Mutations in a minibinder against a Nocardioides AMP-binding enzyme

The target was an AMP-binding enzyme from Nocardioides, possibly a single domain of it: MSLARSLDLGASLVPTAPCLVTDATTLSYAETQGLSRSVEASLRAYQVGAEDTVGLLSANDPSALTCIFGASRAGAAWTMIDPVEASVAELAEELADCSVLIFRTAEAECVRQLQPLLPRLRTMVCLDGHADGALGWGQFLTAGFTGATAMPPGPPPAADGLLAADQAVFLALRPLSPETAARWEPVLARGGRIVVGRREQASAVSALRVRQG

The starting design was a 92-residue minibinder: MSREEQIEQNRKTVELARKVLEEYKRIFEERPGLSLPEIGLYLLSLLLRMKIFLKDEKENMAEEDIEELKRLIEEAKRYIKKVEEAEEEERR

Folding the sequences together gives this model.
């Protein structure tokens, strides 16, 4: 099961329920789904597909996460790296294959140094402002304005035995990786919520479990 | 990119948003073959993109383009409501 498929299953069950939750922002399942389809369309407009990698210099920010869902829909690889934990040289190694780099203004100087080290980089997106050589978030999301049938048809079928699980909470303490995505998928598929937490809460492993109530 | 170039690019983006909305409206009203949930998802996706674009770019937009985009946002909300009402009618 993919992240995008899990999101679609959750959205079919509980479209108005919280999906991505931070202290400042809550995105419903429908909102997350709609934004991720917008990201998919924009990535395709920039020729991003199965042979490409989308790099995110961010922690689990909701906008960055919708870009991961969108990359999943487009069939692209993705990686998310917290820039606080790495040098420019380390980032260049981890992001060497990326065609798209997504970041926030706080990382603009790091990105300026990083850009000439990334041989496949074609497109940069800044999520919260303007940076030289990067598209703004709003500009990026509108690049994929296309005709009516750009997206796959139909809501996903209701999965037999899946129940909406308003008690299901996943505390996301580390940047999403392909390995940890498998832990998100059952929560999303059942309409649970992903709560973005602080890194020093790593001892809160019990908060990562489904709470029955 | 100069501010003038950004304003012109943003004007073109508002015109594209208008065209997409008119297409989705026509699909809802005239064209068989898409389910109401699909049409609803397309309209919601467009609405969210327009709202984010307005928030992010309004200081680099001409006043008439800001007003047009606000009109498009309200129209999309109205059509989302129409789709929701049509979905409810089908369940009866």
């Amino acid at each position: 099961m993919s992240l995008a498929r899990s999101l679609d299953l959750g959205a079919s069950l509980v479209p108005t329920a919280p999906c991505l939750v931070t202290d400042a922002t809550t995105l419903s399942y429908a909102e997350t789904q709609g934004l991720s389809r917008s990201v998919e369309a924009s990535l395709r407009a920039y020729q991003v597909g199965a042979e490409d990698t989308v790099g995110l210099l961010s922690a689990n920010d909701p906008s960055a996460l919708t870009c991961i869902f969108g990359a999943s829909r487009a069939g692209a690889a993705w990686t998310m790296i917290d820039p606080v934990e790495a040098s420019v040289a380390e980032l260049a190694e981890e992001l060497a294959d990326c065609s798209v780099l997504i970041f926030r203004t706080a990382e603009a100087e790091c990105v300026r140094q990083l850009q000439p080290l990334l041989p496949r980089l074609r497109t940069m997106v800044c999520l919260d402002g303007h940076a030289d050589g990067a598209l703004g978030w709003g500009q990026f999301l509108t690049a994929g304005f296309t005709g009516a049938t750009a997206m796959p048809p139909g809501p996903p079928p209701a999965a037999d035995g899946l129940l909406a699980a308003d008690q299901a909470v996943f505390l996301a303490l580390r940047p999403l990786s392909p390995e940890t995505a498998a832990r998100w998928e059952p929560v999303l598929a059942r309409g649970g919520r992903i709560v973005v937490g602080r890194r020093e809460q790593a001892s809160a492993v019990s908060a990562l479990r489904v709470r029955q109530g | 990119m100069s501010r003038e170039e950004q304003i012109e690019q943003n004007r073109k983006t508002v015109e594209l948003a208008r065209k997409v909305l008119e297409e989705y409206k026509r699909i809802f009203e005239e064209r068989p073959g898409l389910s109401l949930p699909e049409i609803g998802l397309y309209l919601l996706s467009l609405l969210l993109r327009m709202k984010i674009f307005l928030k992010d770019e309004k200081e680099n937009m001409a006043e008439e383009d800001i007003e047009e985009l606000k009109r498009l946002i309200e129209e999309a909300k109205r059509y989302i409501k129409k789709v929701e009402e049509a979905e409810e009618e089908e369940r009866r």

All structures and binding effects described here were computed, and experiments would be needed to confirm them.

The binder with Q6Y and L48R was predicted to fall far short of the starting design. Gln6, in the binder's first helix, had grazed the target's Gln139, while Leu48, in the second helix, had packed against the target's Leu35. No reliable binding mode emerged. Arginine probably suited that hydrophobic spot poorly, although the tyrosine may also have contributed.

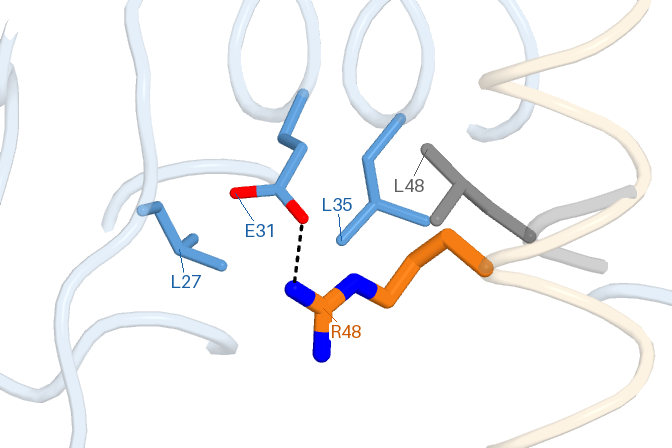
L48R near the target's Leu27, Glu31 and Leu35, with the old side chain gray, the new one orange and target residues blue. These views use one predicted model apiece and draw its polar contacts as dashes; the description keeps to bonds found in a majority of the models.

Under Y42L and S45H, the modeled interface became much weaker. The binder's Tyr42 had rested on the target's Met151, and Ser45 had hydrogen-bonded to the target's Ser38 and the backbone of Gly34. The variant could not be placed with confidence. A serine lying against a helical glycine has little room to grow, so histidine may have been too bulky, but neither mutation was tested alone.

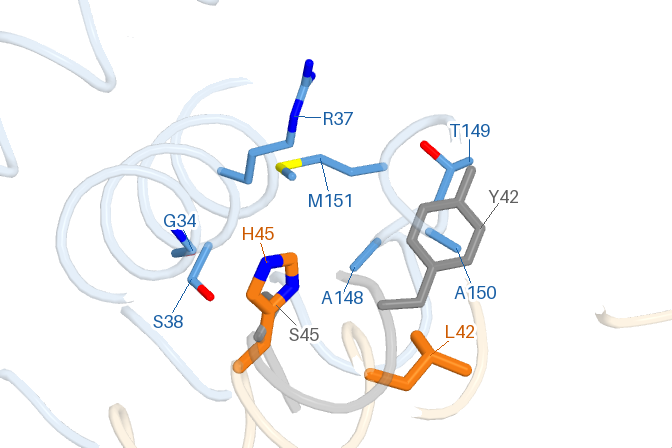
S45H and Y42L with the target's Gly34, Arg37, Ser38 and Met151.

The prediction for A17W with E38A was a steep drop in binding. The binder's Ala17 had packed against Phe145 in a target loop, and Glu38 had hydrogen-bonded to the backbone of the target's Gly154. Crowding by tryptophan or loss of that bond could have been responsible; the uncertain model could not distinguish them.

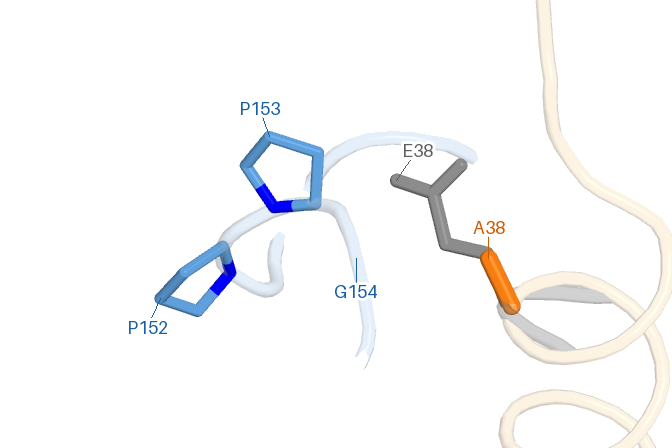
E38A, laid onto the earlier design's pose, beside the target's Pro152, Pro153 and Gly154.

With L48F introduced, predicted affinity fell sharply, and no dependable pose was found. Phenylalanine kept the position hydrophobic, so the space beside the target's Leu35 apparently demanded a particular size and shape, which leucine supplied better than a rigid ring.

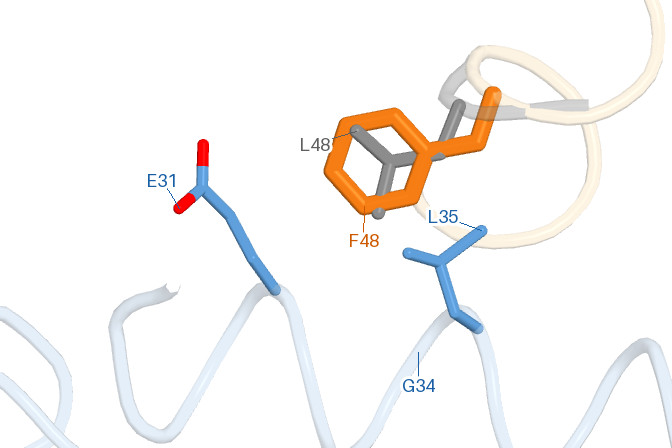
L48F beside the target's Glu31, Gly34 and Leu35.

When Y42D and M50L were modeled, the complex was stabilized. Binder position 42 traded its packing on the target's Met151 for a salt bridge with Arg37. Leu50 packed against the target's Phe145, whereas Met50 had made no consistent contact. Either the charge pair or the added hydrophobic contact could have helped, and this variant became the working design.

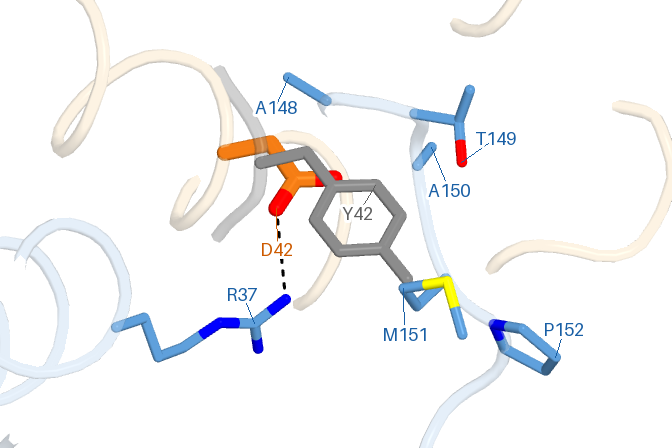
Y42D with the target's Arg37 and Met151.

For Q6M, predicted binding improved. The binder's Gln6 had only brushed the target's Gln139, Met6 made no steady contact, and the binder's Leu44 stopped packing on the target's Glu31. These contacts did not explain the gain. Met6 joined the working design.

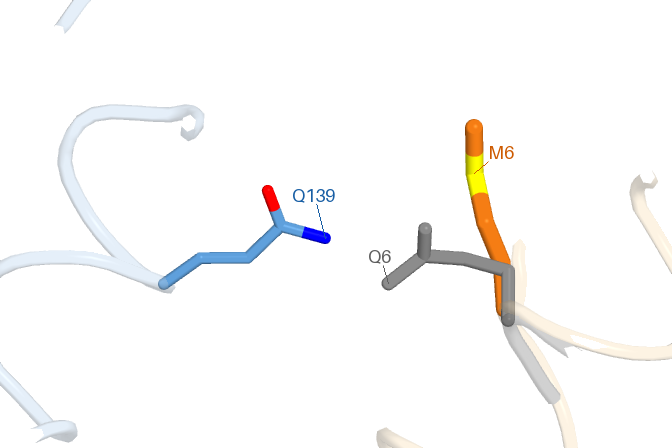
Q6M and the target's Gln139.

The binder with L16I and L50F was predicted to bind far less well than the working design. Both positions packed against the target's Phe145 before and after, so the contacts offered no clear cause. Isoleucine's branching near the backbone or phenylalanine's bulk may have distorted the fit around that ring.

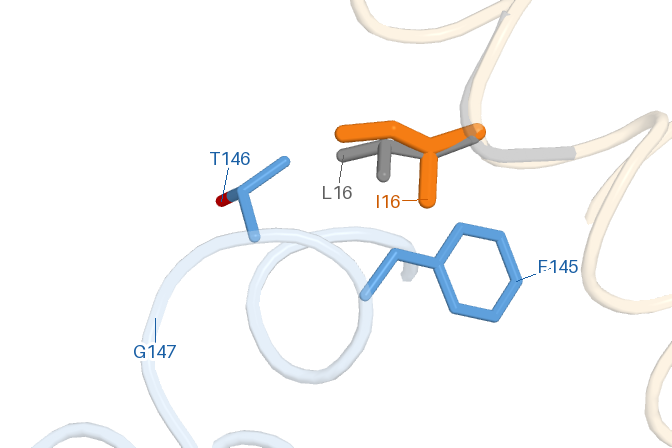
L16I beside the target's Phe145, Thr146 and Gly147.

Under R49D, the computed interface weakened greatly. The binder's Arg49 had hydrogen-bonded to the target's Ser38 and the backbone of Leu141, while packing against both residues and Phe145. Aspartate gave no convincing pose, perhaps because a negative charge was costly to bury beside hydrophobic side chains and a backbone carbonyl.

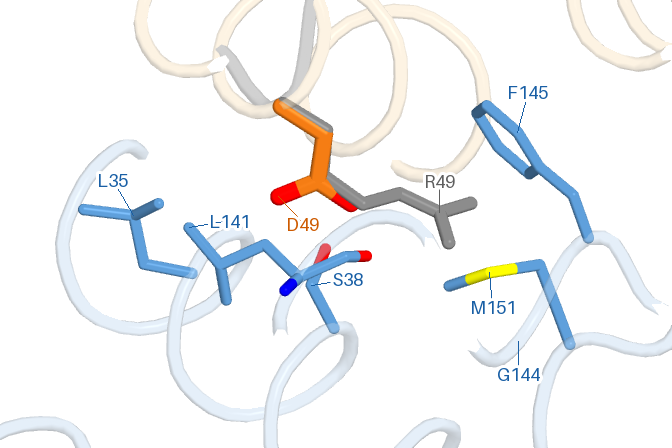
R49D, laid onto the earlier design's pose, among the target's Ser38, Leu141 and Phe145.

The call for E38S with I52S was a large predicted loss of binding. The binder's Glu38 by now only skimmed the target's Gly154, whereas Ile52 packed against Trp137 and Leu141. The variant's placement was uncertain. Putting a small polar serine on that hydrophobic patch seemed the likelier cause, though it was not isolated.

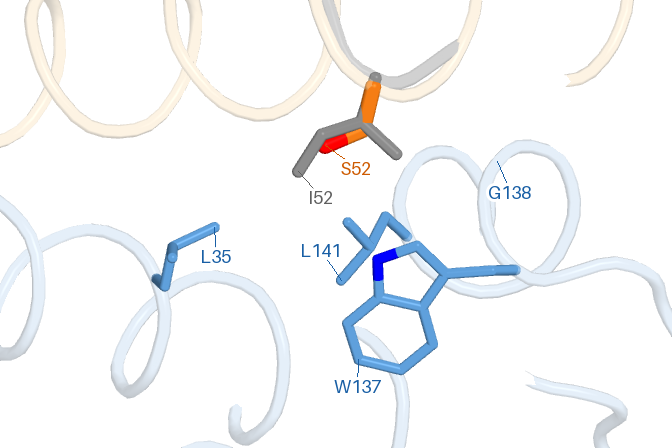
I52S with the target's Trp137 and Leu141.

With Q9Y and I52L introduced, computed affinity dropped steeply, again without a trustworthy pose. Gln9, in the binder's first helix, had made only glancing contact with the target's Gln139. Leucine may have fitted Trp137 and Leu141 on the target less well than its isomer isoleucine, or the tyrosine may have interfered.

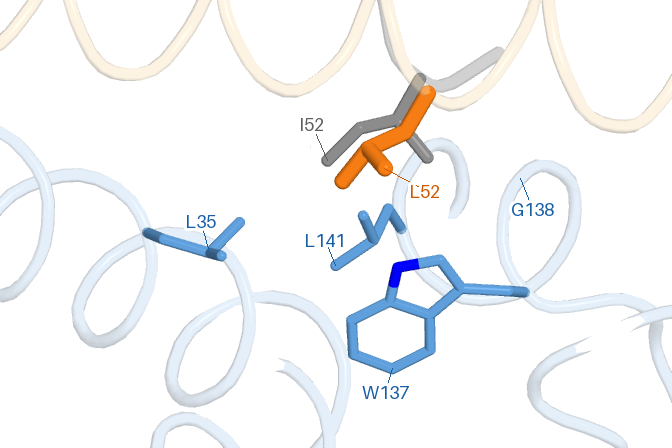
I52L with the target's Leu35, Trp137 and Leu141.

When R49E was modeled, the complex was strongly destabilized and its arrangement was uncertain. Glutamate reaches farther than aspartate yet did not rescue the position, reinforcing the inference that the site between the target's Ser38, Leu141 and Phe145 disfavored negative charge.

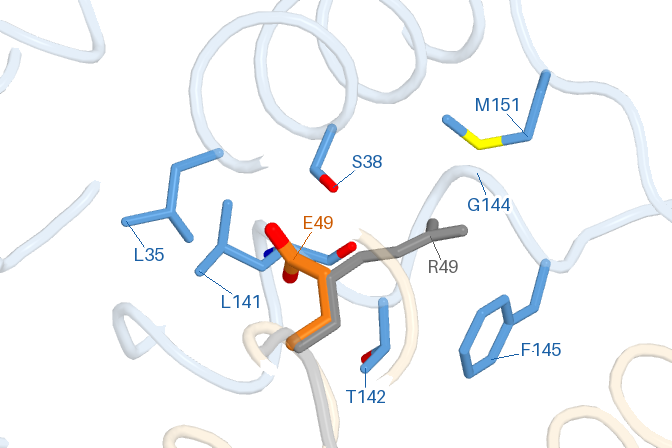
R49E, laid onto the earlier design's pose, among the target's Ser38, Leu141 and Phe145.

With L41D, predicted binding suffered badly. The binder's Leu41 had packed against the target's Gln33 and Arg37. An aspartate near arginine might seem attractive, but no credible pose resulted. This position probably needed a nonpolar surface against the hydrocarbon portions of those side chains.

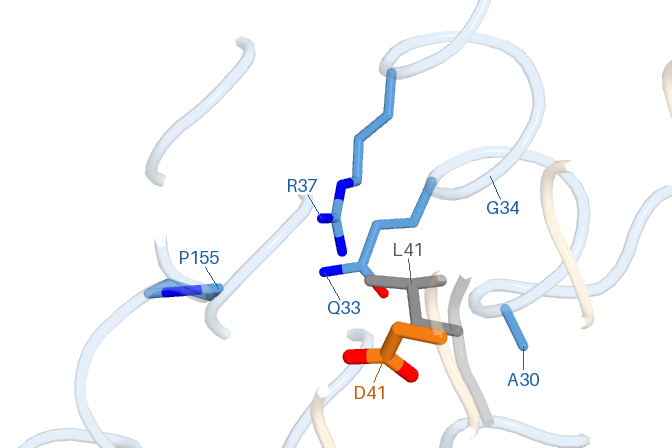
L41D beside the target's Gln33 and Arg37.

The binder with L50A lagged far behind the working design in predicted binding. Leu50 had packed on the target's Phe145, and alanine no longer made steady contact. It was presumably too short, which supported a real role for leucine here.

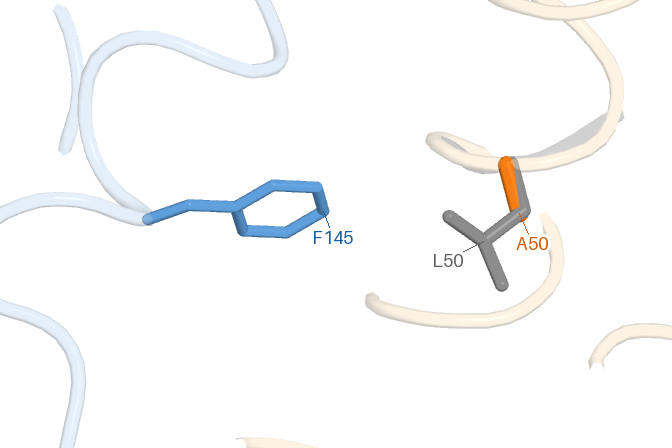
L50A and the target's Phe145.

Under Q9R and R49S, the modeled interface became stronger. The binder's Arg9 lightly touched the target's Leu135 and Gln139. Ser49 retained a hydrogen bond to the target's Ser38 and packing on Leu141, but gave up arginine's Phe145 contact and its bond to the Leu141 backbone. The backbone of the binder's Ser45 gained a hydrogen bond to Ser38. A smaller residue may have let the helix settle more snugly, although Arg9 could have shared the credit. Both mutations entered the working design.

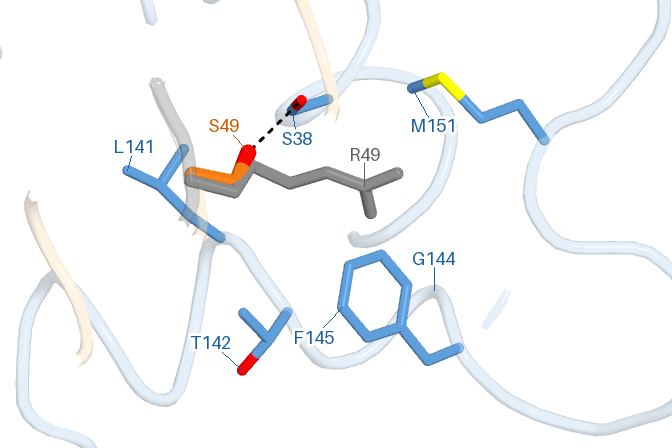
R49S with the target's Ser38, Leu141 and Phe145.

The prediction for S49L was that binding went far down. Leucine packed against the target's Ser38, Leu141 and Phe145, but could not make serine's hydrogen bond to Ser38. The binder's Ser45 also lost its bonds to the target's Gly34 and Ser38. This polar network evidently mattered more than extra packing, consistent with both arginine and serine being able to donate hydrogen bonds from position 49.

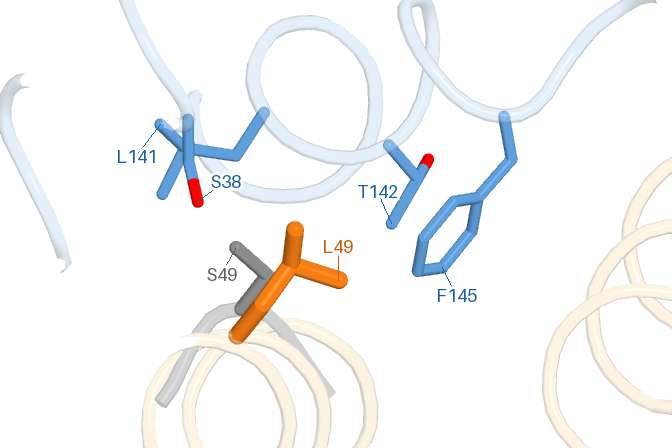
S49L with the target's Ser38, Leu141 and Phe145.

With A17G and L41V introduced, predicted affinity held roughly steady. The binder's Gly17 kept only a faint contact with the target's Phe145, while Val41 preserved the packing on Gln33 and Arg37. The binder's Ser45 gained a hydrogen bond to the target's Ser38. A smaller nonpolar residue thus seemed acceptable at position 41, but the working design was left unchanged.

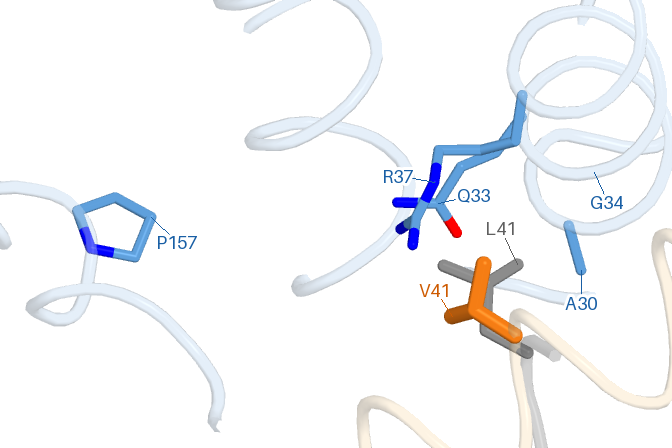
L41V beside the target's Gln33 and Arg37.

When A17G was modeled alone, the complex was essentially unaffected, and the mutation was not kept. Removing alanine's methyl group again loosened contact with the target's Phe145, suggesting that this contact contributed little and that glycine had not masked a large effect of L41V.

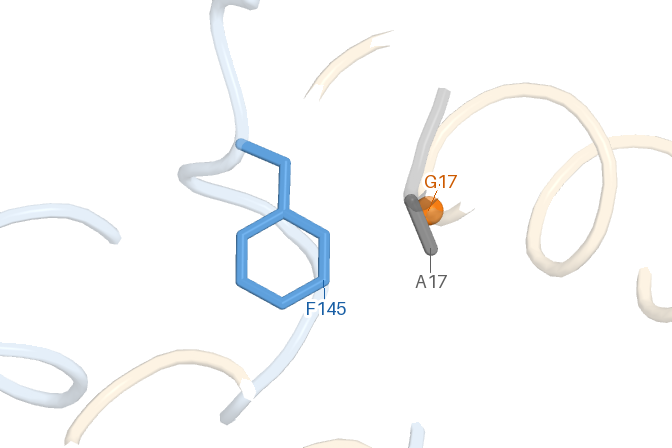
A17G and the target's Phe145.

The best design carried Q6M, Q9R, Y42D, R49S and M50L. It had a confidently modeled interface and was predicted to bind far better than the starting design.

Its sequence was: MSREEMIERNRKTVELARKVLEEYKRIFEERPGLSLPEIGLDLLSLLLSLKIFLKDEKENMAEEDIEELKRLIEEAKRYIKKVEEAEEEERR

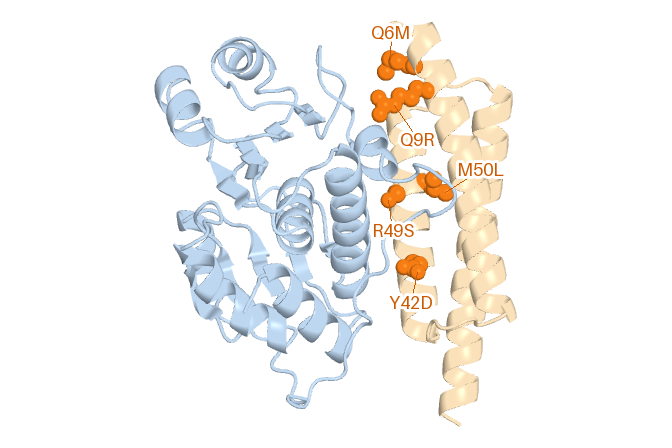
The whole final complex, with the target pale blue, the binder pale orange and side chains that differ from the start shown as orange spheres.

The predictions favored a binder whose second helix carried most of the interface with closely fitted nonpolar side chains: leucine or valine at 41 against the target's Gln33 and Arg37, Leu48 against Leu35, and Leu50 against Phe145. On evidence from paired mutations only, they also favored the binder's Ile52 against the target's Trp137 and Leu141, and Leu16 with a small residue at 17 against Phe145.

Among polar contacts, the models favored serines at binder positions 45 and 49, hydrogen-bonding to the target's Gly34 and Ser38, and Asp42 paired with the target's Arg37, though the benefit of that salt bridge was never isolated. Met6 helped for no visible reason. The clearest things to avoid, according to the predictions, were aspartate at 41, an acidic residue or leucine at 49, phenylalanine at 48 and alanine at 50.